# Mutating an antibody Fv against a response regulatory domain

The target is a response regulatory domain-containing protein from a Desulfobacteraceae bacterium.

Target sequence: MQDRKSGGHTKKILVVDDQRSQLKLMKQMLKKIGYMAVTVDSAEEAEYILRGEESFLMIITDLKMPWLDGLSFCKKAKIIDPNLKIFALSGFLYDFEMNELEDAGFDGIYEKPINKAQLVEMLNVGIEKSKT

Starting Fv, with each chain numbered sequentially (H: marks heavy-chain residues, L: light-chain residues, and no prefix the target's): VH: DVQLQESGPSLVKPSQTLSLTCSVTGDSISIGSWSWIRKFPGNRLEYMGYVYFDGSANYNPSLKSRISITRDTSKNQYYLDLNSVTTEDTATYYCANGPFEYWGQGTLVTVSA VL: DIVLTQSPATLSVTPGNSVSLSCRASQSIKRHLHWYQQKSHESPRLLIKYADLLESGIPSRFSGSGSGTDFTLSINSVETEDFGMYFCQQTKGKIATFGGGTKLEIK

Structure prediction before any mutation:
Amino acid sequence: MQDRKSGGHTKKILVVDDQRSQLKLMKQMLKKIGYMAVTVDSAEEAEYILRGEESFLMIITDLKMPWLDGLSFCKKAKIIDPNLKIFALSGFLYDFEMNELEDAGFDGIYEKPINKAQLVEMLNVGIEKSKT
Amino acid sequence: DVQLQESGPSLVKPSQTLSLTCSVTGDSISIGSWSWIRKFPGNRLEYMGYVYFDGSANYNPSLKSRISITRDTSKNQYYLDLNSVTTEDTATYYCANGPFEYWGQGTLVTVSA
Amino acid sequence: DIVLTQSPATLSVTPGNSVSLSCRASQSIKRHLHWYQQKSHESPRLLIKYADLLESGIPSRFSGSGSGTDFTLSINSVETEDFGMYFCQQTKGKIATFGGGTKLEIK
Repeated sequence: MQDRKSGGHTKKILVVDDQRSQLKLMKQMLKKIGYMAVTVDSAEEAEYILRGEESFLMIITDLKMPWLDGLSFCKKAKIIDPNLKIFALSGFLYDFEMNELEDAGFDGIYEKPINKAQLVEMLNVGIEKSKT
Repeated sequence: DVQLQESGPSLVKPSQTLSLTCSVTGDSISIGSWSWIRKFPGNRLEYMGYVYFDGSANYNPSLKSRISITRDTSKNQYYLDLNSVTTEDTATYYCANGPFEYWGQGTLVTVSA
Repeated sequence: DIVLTQSPATLSVTPGNSVSLSCRASQSIKRHLHWYQQKSHESPRLLIKYADLLESGIPSRFSGSGSGTDFTLSINSVETEDFGMYFCQQTKGKIATFGGGTKLEIK
């Protein structure tokens, strides 16, 4: 039996973005490199899922979302599980200082659009941080 | 913790512009979305709109021709302007953060000649 | 436009008894339904988010249920501090909307 914090074998990635076209793109890109995306179109749904039984290798979240934004979501998610690895993927990255994003608890920050090499780098960072 | 406080006139004449300020402490309005809501006599709540951190706004279509929501990040304040008011705009006006966890205490605005 | 219909408009209850408040949406909003309490001369207070998640600091006698179009707020063993207005709110649509409210009053 694998617990949620041991990591290693799960290939599920939670992808949070209010734009369905971005969710479809990420799902396709992750599938091509051997990962299953669980996609949600709101941070509130993501929070609900995280309070349940399902475990994830990492989370990839947008920052600009209505109602519950990605920084606030990251803070909430880290309270739910401090060992979750959470990455920002945003088209508005230059509106933020890096220390604001790190203070929210992000494990890495990437700008849209993301290419395959960057996505693989993100995944490798998440896997390495999970081995602590 | 996050606090929001509405300020502005309590009385506005018909046809004038209603202008309110929401002052935010304990959080930066440079992130997230920031809303205005009003409550009419008779307890009906109406969502008016919000401004995003990038200055873009989204409005209730019923108000779209009359409403403007703007911000000043250097003062950590955001604003409501409602043009061409009538007595039907008499309400208590609230500001709130994006997920509606924090609300201001509300300010009653009466539109009367 | 997503319309939320709350019932009953007024609910009279003796403290110690349990009650349920209904909110129905004109179309599916999945679980994007939130519940607020508003007492006289106060701002709305978030009780339940995303249909059934209890907000921090809210007593456990409050609970939410439902998805899609039919939602319920339950108060187990009503206390005197619970009297006031209760509103549901949806955030599924482009613009948030509120129900008309239920007044909970002492019997």

Every structure here, and every verdict on whether binding rises, falls or holds, is computed rather than measured.

## L:Y50R

The first candidate puts arginine in place of L:Y50, a CDR-L2 tyrosine that rests against E44, E45 and Y48 on a target helix.

What happens to predicted binding is that it drops sharply. No reliable pose emerges, so there are no new contacts to inspect. A positive charge looks like a natural partner for the glutamates, but the broad aromatic ring probably offers a fit that a flexible arginine cannot replace.

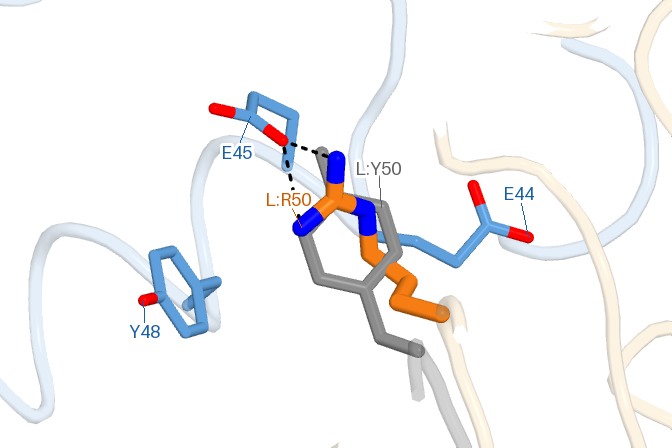
L:Y50R beside E44, E45 and Y48, with the old side chain in gray, the new one in orange and target residues in blue. The close-ups each come from a single predicted structure, whose polar contacts are dashed; the description keeps to bonds found in a majority of the models.

## H:F100M

In CDR-H3, H:F100 lies against W67, a tryptophan in a target loop. This candidate swaps it for methionine.

On this prediction, H:F100M would make binding weaker, and the complex cannot be placed with confidence. Methionine is still hydrophobic, but it may lack the rigid, flat face that suits a tryptophan neighbor.

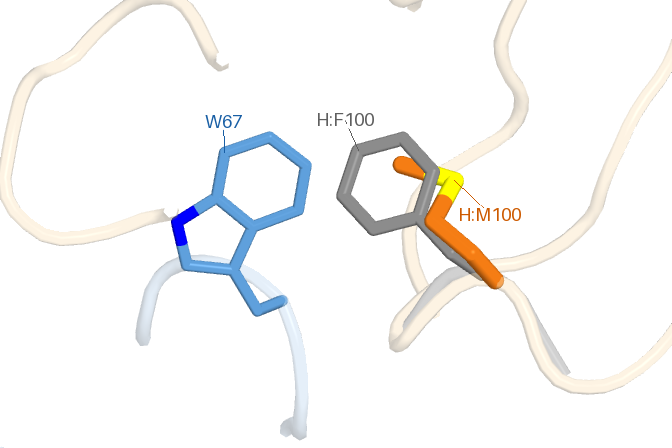
H:F100M next to W67.

## H:I31A

H:I31, in CDR-H1, makes hydrophobic contact with L71 and F96. Alanine trims it to a methyl group.

Following H:I31A, the complex shows essentially unchanged predicted binding. The alanine still reaches L71 but not F96. Elsewhere, H:S30 gains a hydrogen bond to E100 and H:P99 slips off W67. Either these shifts cancel or isoleucine's bulk adds little. The starting design remains the best so far.

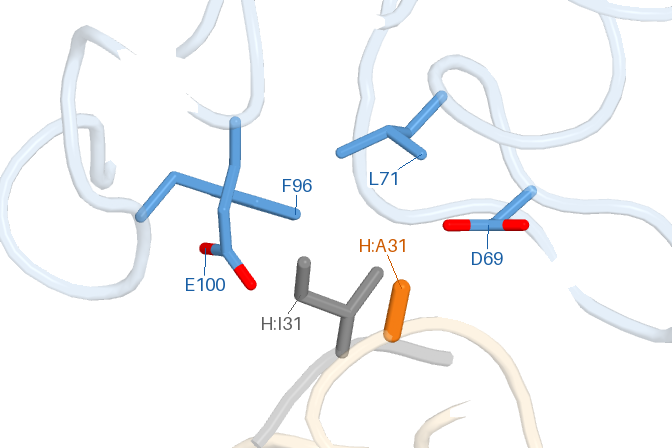
H:I31A with D69, L71, F96 and E100.

## H:Y50K

The heavy chain's own tyrosine 50, in CDR-H2, is another of the side chains leaning on W67. Here it becomes lysine.

Predicted binding goes up, and this candidate becomes the best design so far. The lysine keeps contact with W67 and hydrogen-bonds to the backbone of P66. H:S33 also bonds to that backbone, while H:Y52 loses its packing on M65. Lysine likely suits the spot because its hydrocarbon stem can lie along the tryptophan while its amine reaches a loop carbonyl.

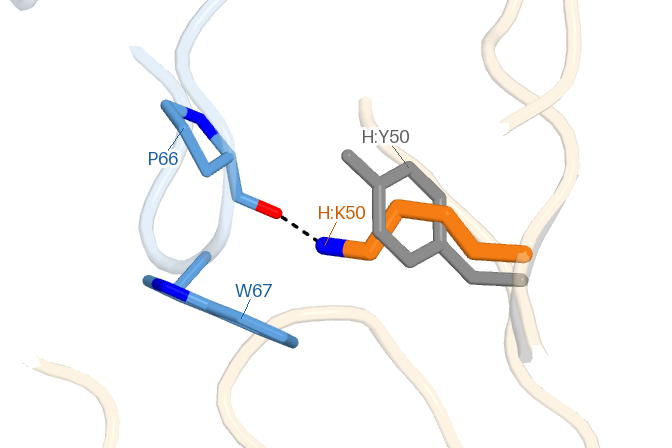
H:Y50K beside P66 and W67.

## H:K50Y/H:Y52G/L:I95Q

This candidate returns H:K50, with its P66 bond and W67 contact, to tyrosine. It also removes the ring of H:Y52, which sits against K64 and P66, and puts glutamine at L:I95, which only grazes W67 from CDR-L3.

On this prediction, the trio would make binding weaker. The tyrosine contacts W67, but neither it nor H:S33 bonds to P66. The glycine has no lasting contact and the glutamine stays peripheral. H:G32 gains a backbone hydrogen bond to D69. Undoing a helpful mutation and deleting a ring could both contribute.

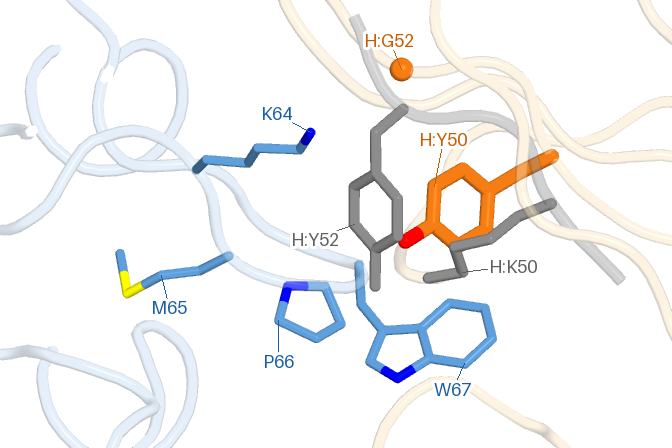
H:K50Y/H:Y52G with K64, M65, P66 and W67.

## H:D54N/H:G98L/L:L53E

H:D54 in CDR-H2 forms a salt bridge with K64, H:G98 in CDR-H3 just brushes W67, and L:L53 in CDR-L2 lies against Y48 and R51. They become asparagine, leucine and glutamate.

Following these mutations, the complex shows severely impaired predicted binding and has no dependable pose. Neutralizing the aspartate, crowding the space near W67 and charging a hydrophobic contact are all plausible causes, and this candidate cannot separate them.

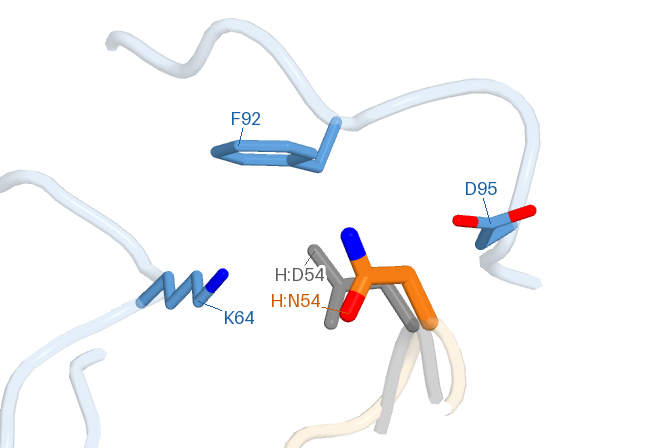
H:D54N near K64, F92 and D95, with the variant laid onto the earlier design's pose.

## H:K50W

Tryptophan now replaces H:K50, the lysine that touches W67 and bonds to the P66 backbone.

What happens to modelled binding is that it goes down. The new ring packs against P66 and W67, and H:F53 picks up D69, but the hydrogen bonds to P66 from this position and from H:S33 disappear. Taken with the tyrosine comparison, this suggests that a slender polar side chain fits here better than an aromatic one.

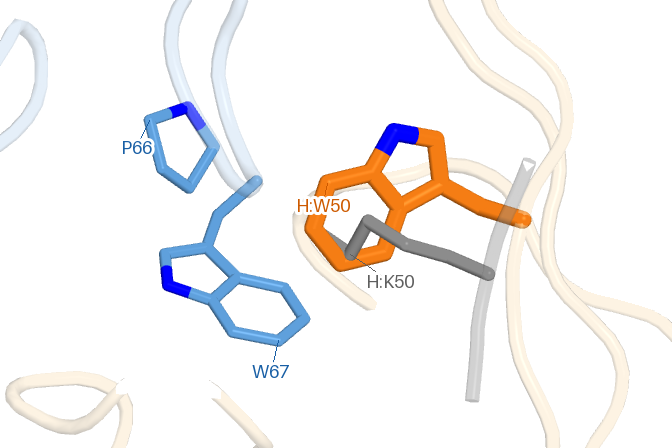
H:K50W against P66 and W67.

## H:I31R

In the best design so far, H:I31 touches L71 and E100. This candidate makes it arginine.

On this prediction, H:I31R would make binding much weaker. The arginine keeps L71 and forms a salt bridge with E100, but it also brings its positive charge close to K75. Elsewhere, H:G32 bonds to D69 and H:P99 loses L68. Since alanine was tolerated, the likely problem is a long, positive side chain beside a target lysine.

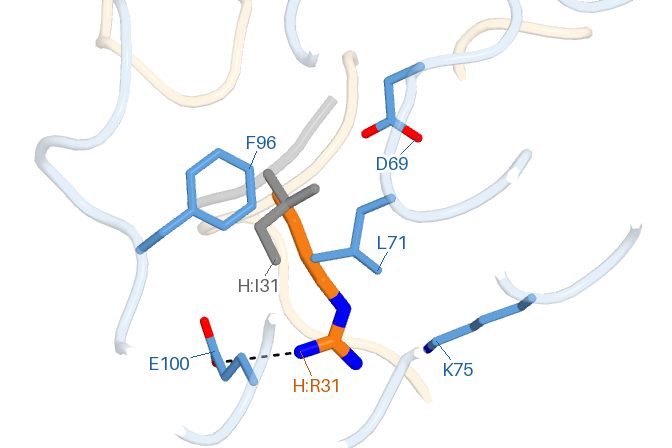
H:I31R among D69, L71, K75, F96 and E100.

## H:I31S/H:S56D/H:P99A

Each heavy-chain CDR gets a mutation. H:I31, against L71 and E100, becomes serine. H:S56, hydrogen-bonded to K64, becomes aspartate. H:P99, resting on W67 and L68, becomes alanine.

Following this set, the complex shows greatly improved predicted binding, making it the best design so far.

H:S31 hydrogen-bonds to K75 through both side chain and backbone. H:D56 forms a salt bridge with K64 and touches Y94. H:A99 keeps L68 and makes a backbone-to-backbone hydrogen bond with W67. Around them, H:D27 pairs with K75, H:S30 meets E100 and the H:S33 backbone bonds to D69. Some contacts with P66 and W67 fade, leaving H:K50 only lightly engaged.

Serine and aspartate plausibly complement the target's lysines, and replacing proline frees a backbone NH and relaxes the loop. No single mutation can take the credit, because they arrive together.

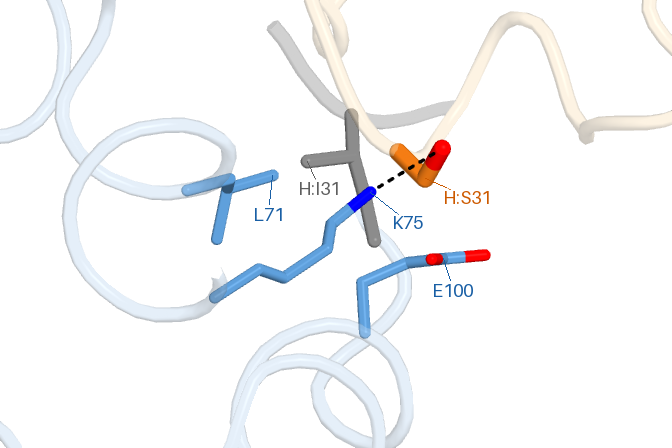
H:I31S with L71, K75 and E100, the old binder laid onto the new pose.

## H:F100Y/L:L53D/L:I95L

This candidate adds a hydroxyl to H:F100, which sits on W67. It also turns L:L53, now against R51, into aspartate, and L:I95, at the fringe of W67, into leucine.

Predicted binding falls steeply. The tyrosine stays on W67, the aspartate touches Y48 and forms a salt bridge with R51, and the leucine makes no steady contact. New hydrogen bonds appear, including H:K50 to the W67 backbone, but H:Y47 loses W67, H:Y52 loses M65 and H:F53 loses K64. That loosened aromatic packing may outweigh the polar gains, though the mutation responsible is unclear.

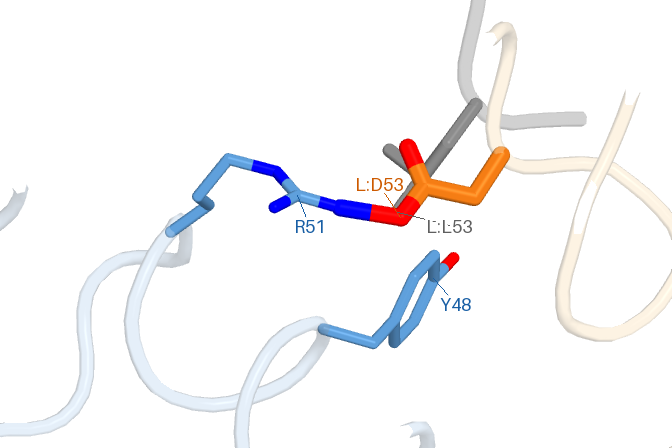
L:L53D beside Y48 and R51.

## H:D27E/H:K50Y/H:A99D

H:D27, paired with K75, is lengthened to glutamate. H:K50, skimming M65, P66 and W67, reverts to tyrosine. H:A99, which bonds to the W67 backbone and touches L68, becomes aspartate.

On this prediction, the combination would make binding far weaker. The aspartate preserves alanine's contacts and adds a salt bridge with K76, while the tyrosine settles against W67. The glutamate, however, only grazes S72, and H:S31 lets go of K75 as well. Losing hold of that lysine may cost more than K76 repays.

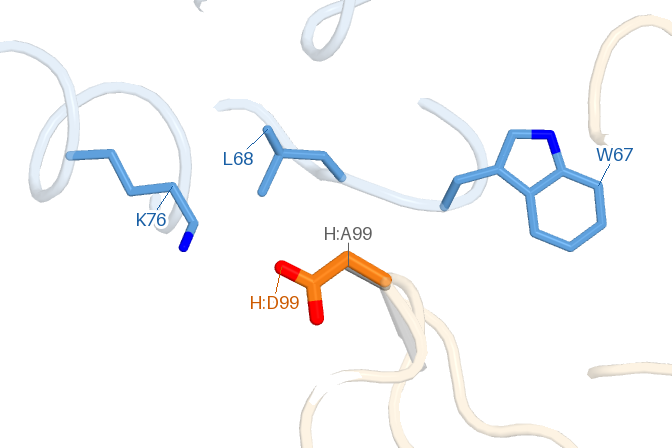
H:A99D with W67, L68 and K76.

## H:S30G/H:A99T/H:E101F

Glycine replaces H:S30, which touches the target's E100. Threonine replaces H:A99 beside W67 and L68, and phenylalanine replaces H:E101, the salt-bridge partner of K76.

Following these mutations, the complex shows heavily impaired predicted binding, and no trustworthy pose is found. Phenylalanine cannot form the salt bridge, and a branched threonine may crowd the target loop, but the cause remains uncertain.

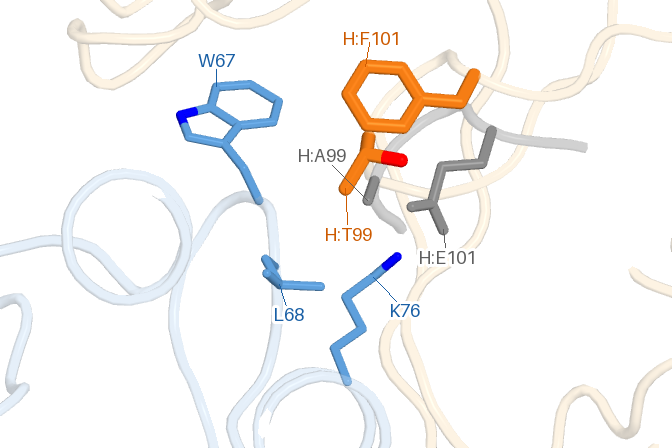
H:A99T/H:E101F near W67, L68 and K76.

## H:S31V/H:K50Y/H:D56S

Valine takes the place of H:S31, which bonds to K75. The lightly engaged H:K50 returns to tyrosine, and H:D56, which contacts K64 and Y94, returns to serine.

What happens to computed binding is that it drops a long way. Valine lies against L71, tyrosine lies against W67, and serine offers K64 a hydrogen bond instead of a salt bridge. H:S31's bonds to K75 are gone, as are the H:D27 salt bridge and the H:S33 backbone bond to D69. H:D54 also ends up near the like-charged D95. Together, the mutations seem to dismantle much of the polar network.

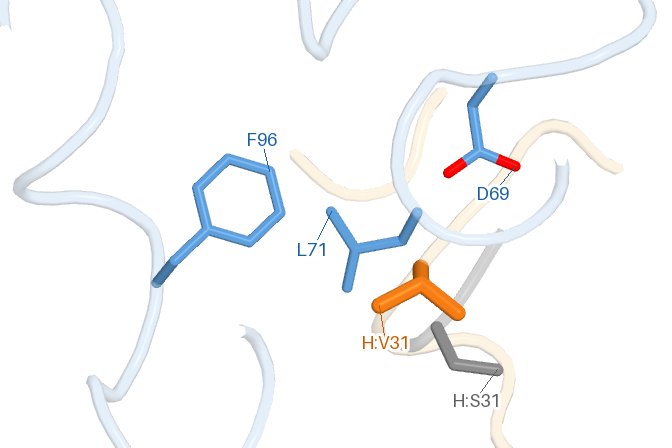
H:S31V with D69, L71 and F96, the old binder laid onto the new pose.

## H:Y52H

H:Y52 covers K64 and M65 and hydrogen-bonds to the M65 backbone. Histidine offers a smaller ring.

On this prediction, H:Y52H would make binding much weaker. Only the K64 contact survives at this position. L:G93 gains a backbone bond to W67, but over in CDR-H1, H:S30 loses E100 and H:S31 loses K75. Tyrosine's reach and hydroxyl probably help seat the heavy chain, which would explain effects beyond its own loop.

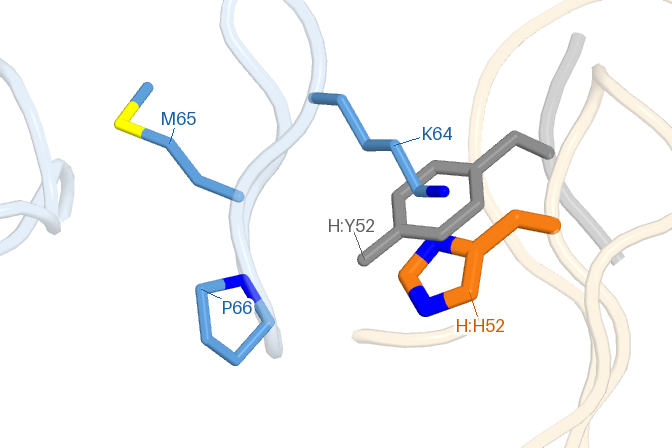
H:Y52H beside K64, M65 and P66.

## H:A99V

H:A99 touches L68 and bonds backbone to backbone with W67. Valine adds two methyl groups.

Following H:A99V, the complex shows greatly impaired predicted binding. Valine packs against W67 and L68 but loses the backbone bond. H:D27's salt bridge to K75 also goes, along with backbone bonds from H:S31 to K75 and H:S33 to D69. New contacts from H:Y52 and L:G93 apparently do not compensate. Branching so near the main chain likely prevents a close approach, as it may have with threonine.

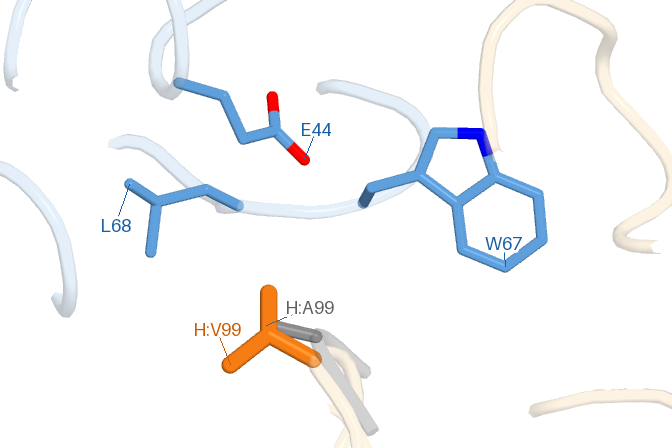
H:A99V with E44, W67 and L68.

## H:S31G/H:Y52W/H:D56G

This candidate strips the side chains from H:S31, the partner of K75, and H:D56, the partner of K64 and Y94. It also enlarges H:Y52, on K64 and M65, to tryptophan.

Predicted binding goes down sharply. The tryptophan spreads across K64, M65 and P66 but lacks the bond to the M65 backbone. H:G31 only skims L71 and E100, H:G56 has no stable contact, and H:S33 releases D69. The broader packing appears a poor trade for the lost polar contacts, though the mutations cannot be weighed individually.

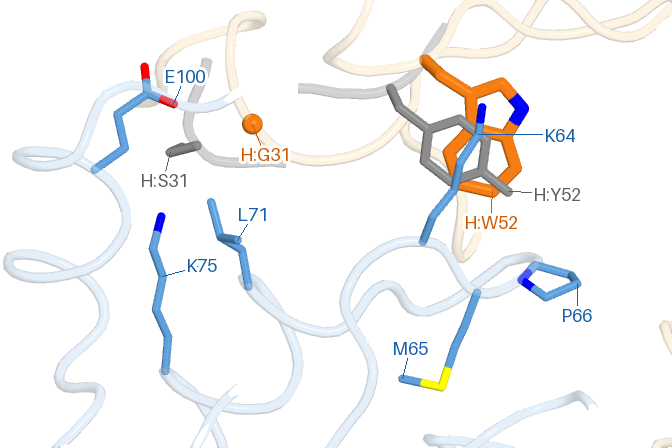
H:Y52W/H:S31G with K64, M65, P66, L71, K75 and E100.

## The best design and what the target wants

The best design overall carries H:I31S/H:Y50K/H:S56D/H:P99A and an unchanged light chain. It is predicted to bind far better than the starting Fv, and its interface is modelled with confidence.

Final sequence: VH: DVQLQESGPSLVKPSQTLSLTCSVTGDSISSGSWSWIRKFPGNRLEYMGKVYFDGDANYNPSLKSRISITRDTSKNQYYLDLNSVTTEDTATYYCANGAFEYWGQGTLVTVSA VL: DIVLTQSPATLSVTPGNSVSLSCRASQSIKRHLHWYQQKSHESPRLLIKYADLLESGIPSRFSGSGSGTDFTLSINSVETEDFGMYFCQQTKGKIATFGGGTKLEIK

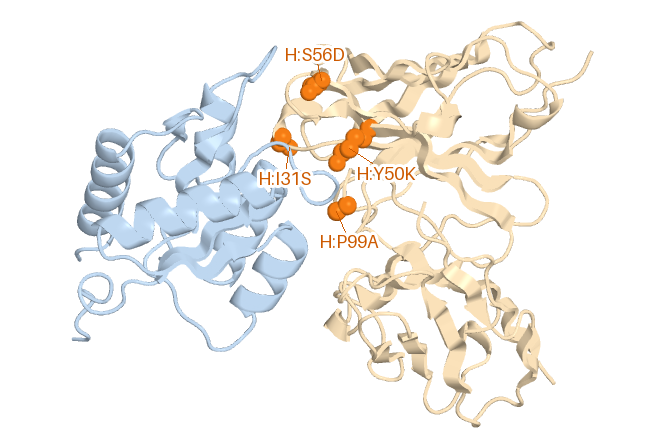
The final complex, with the target in pale blue, the binder in pale orange and side chains that differ from the start as orange spheres.

The predictions favor a close fit around the target's K64–D69 loop. W67 is enclosed by H:Y47, H:F100, L:T91 and L:A96, and phenylalanine is preferred to methionine at H:100. Alanine at H:99 allows backbone pairing, and tyrosine at H:52 supplies both packing and a hydrogen bond. At H:50, lysine beats tyrosine and tryptophan in the direct comparisons, although it makes little contact in the final pose.

Around that loop, they favor acidic or small polar partners for the target's lysines: H:D54 and H:D56 for K64, H:D27 and H:S31 for K75, and H:E101 for K76. Support for these comes mostly from combined mutations. On the light chain, tyrosine is strongly preferred to arginine at L:50, against E44, E45 and Y48.

The predictions argue against a long positive side chain at H:31, branching at H:99 and shrinking H:Y52. They also warn against trusting a new salt bridge on its own, since candidates that gain one to E100, R51 or K76 still fare far worse when like charges meet or established contacts slip.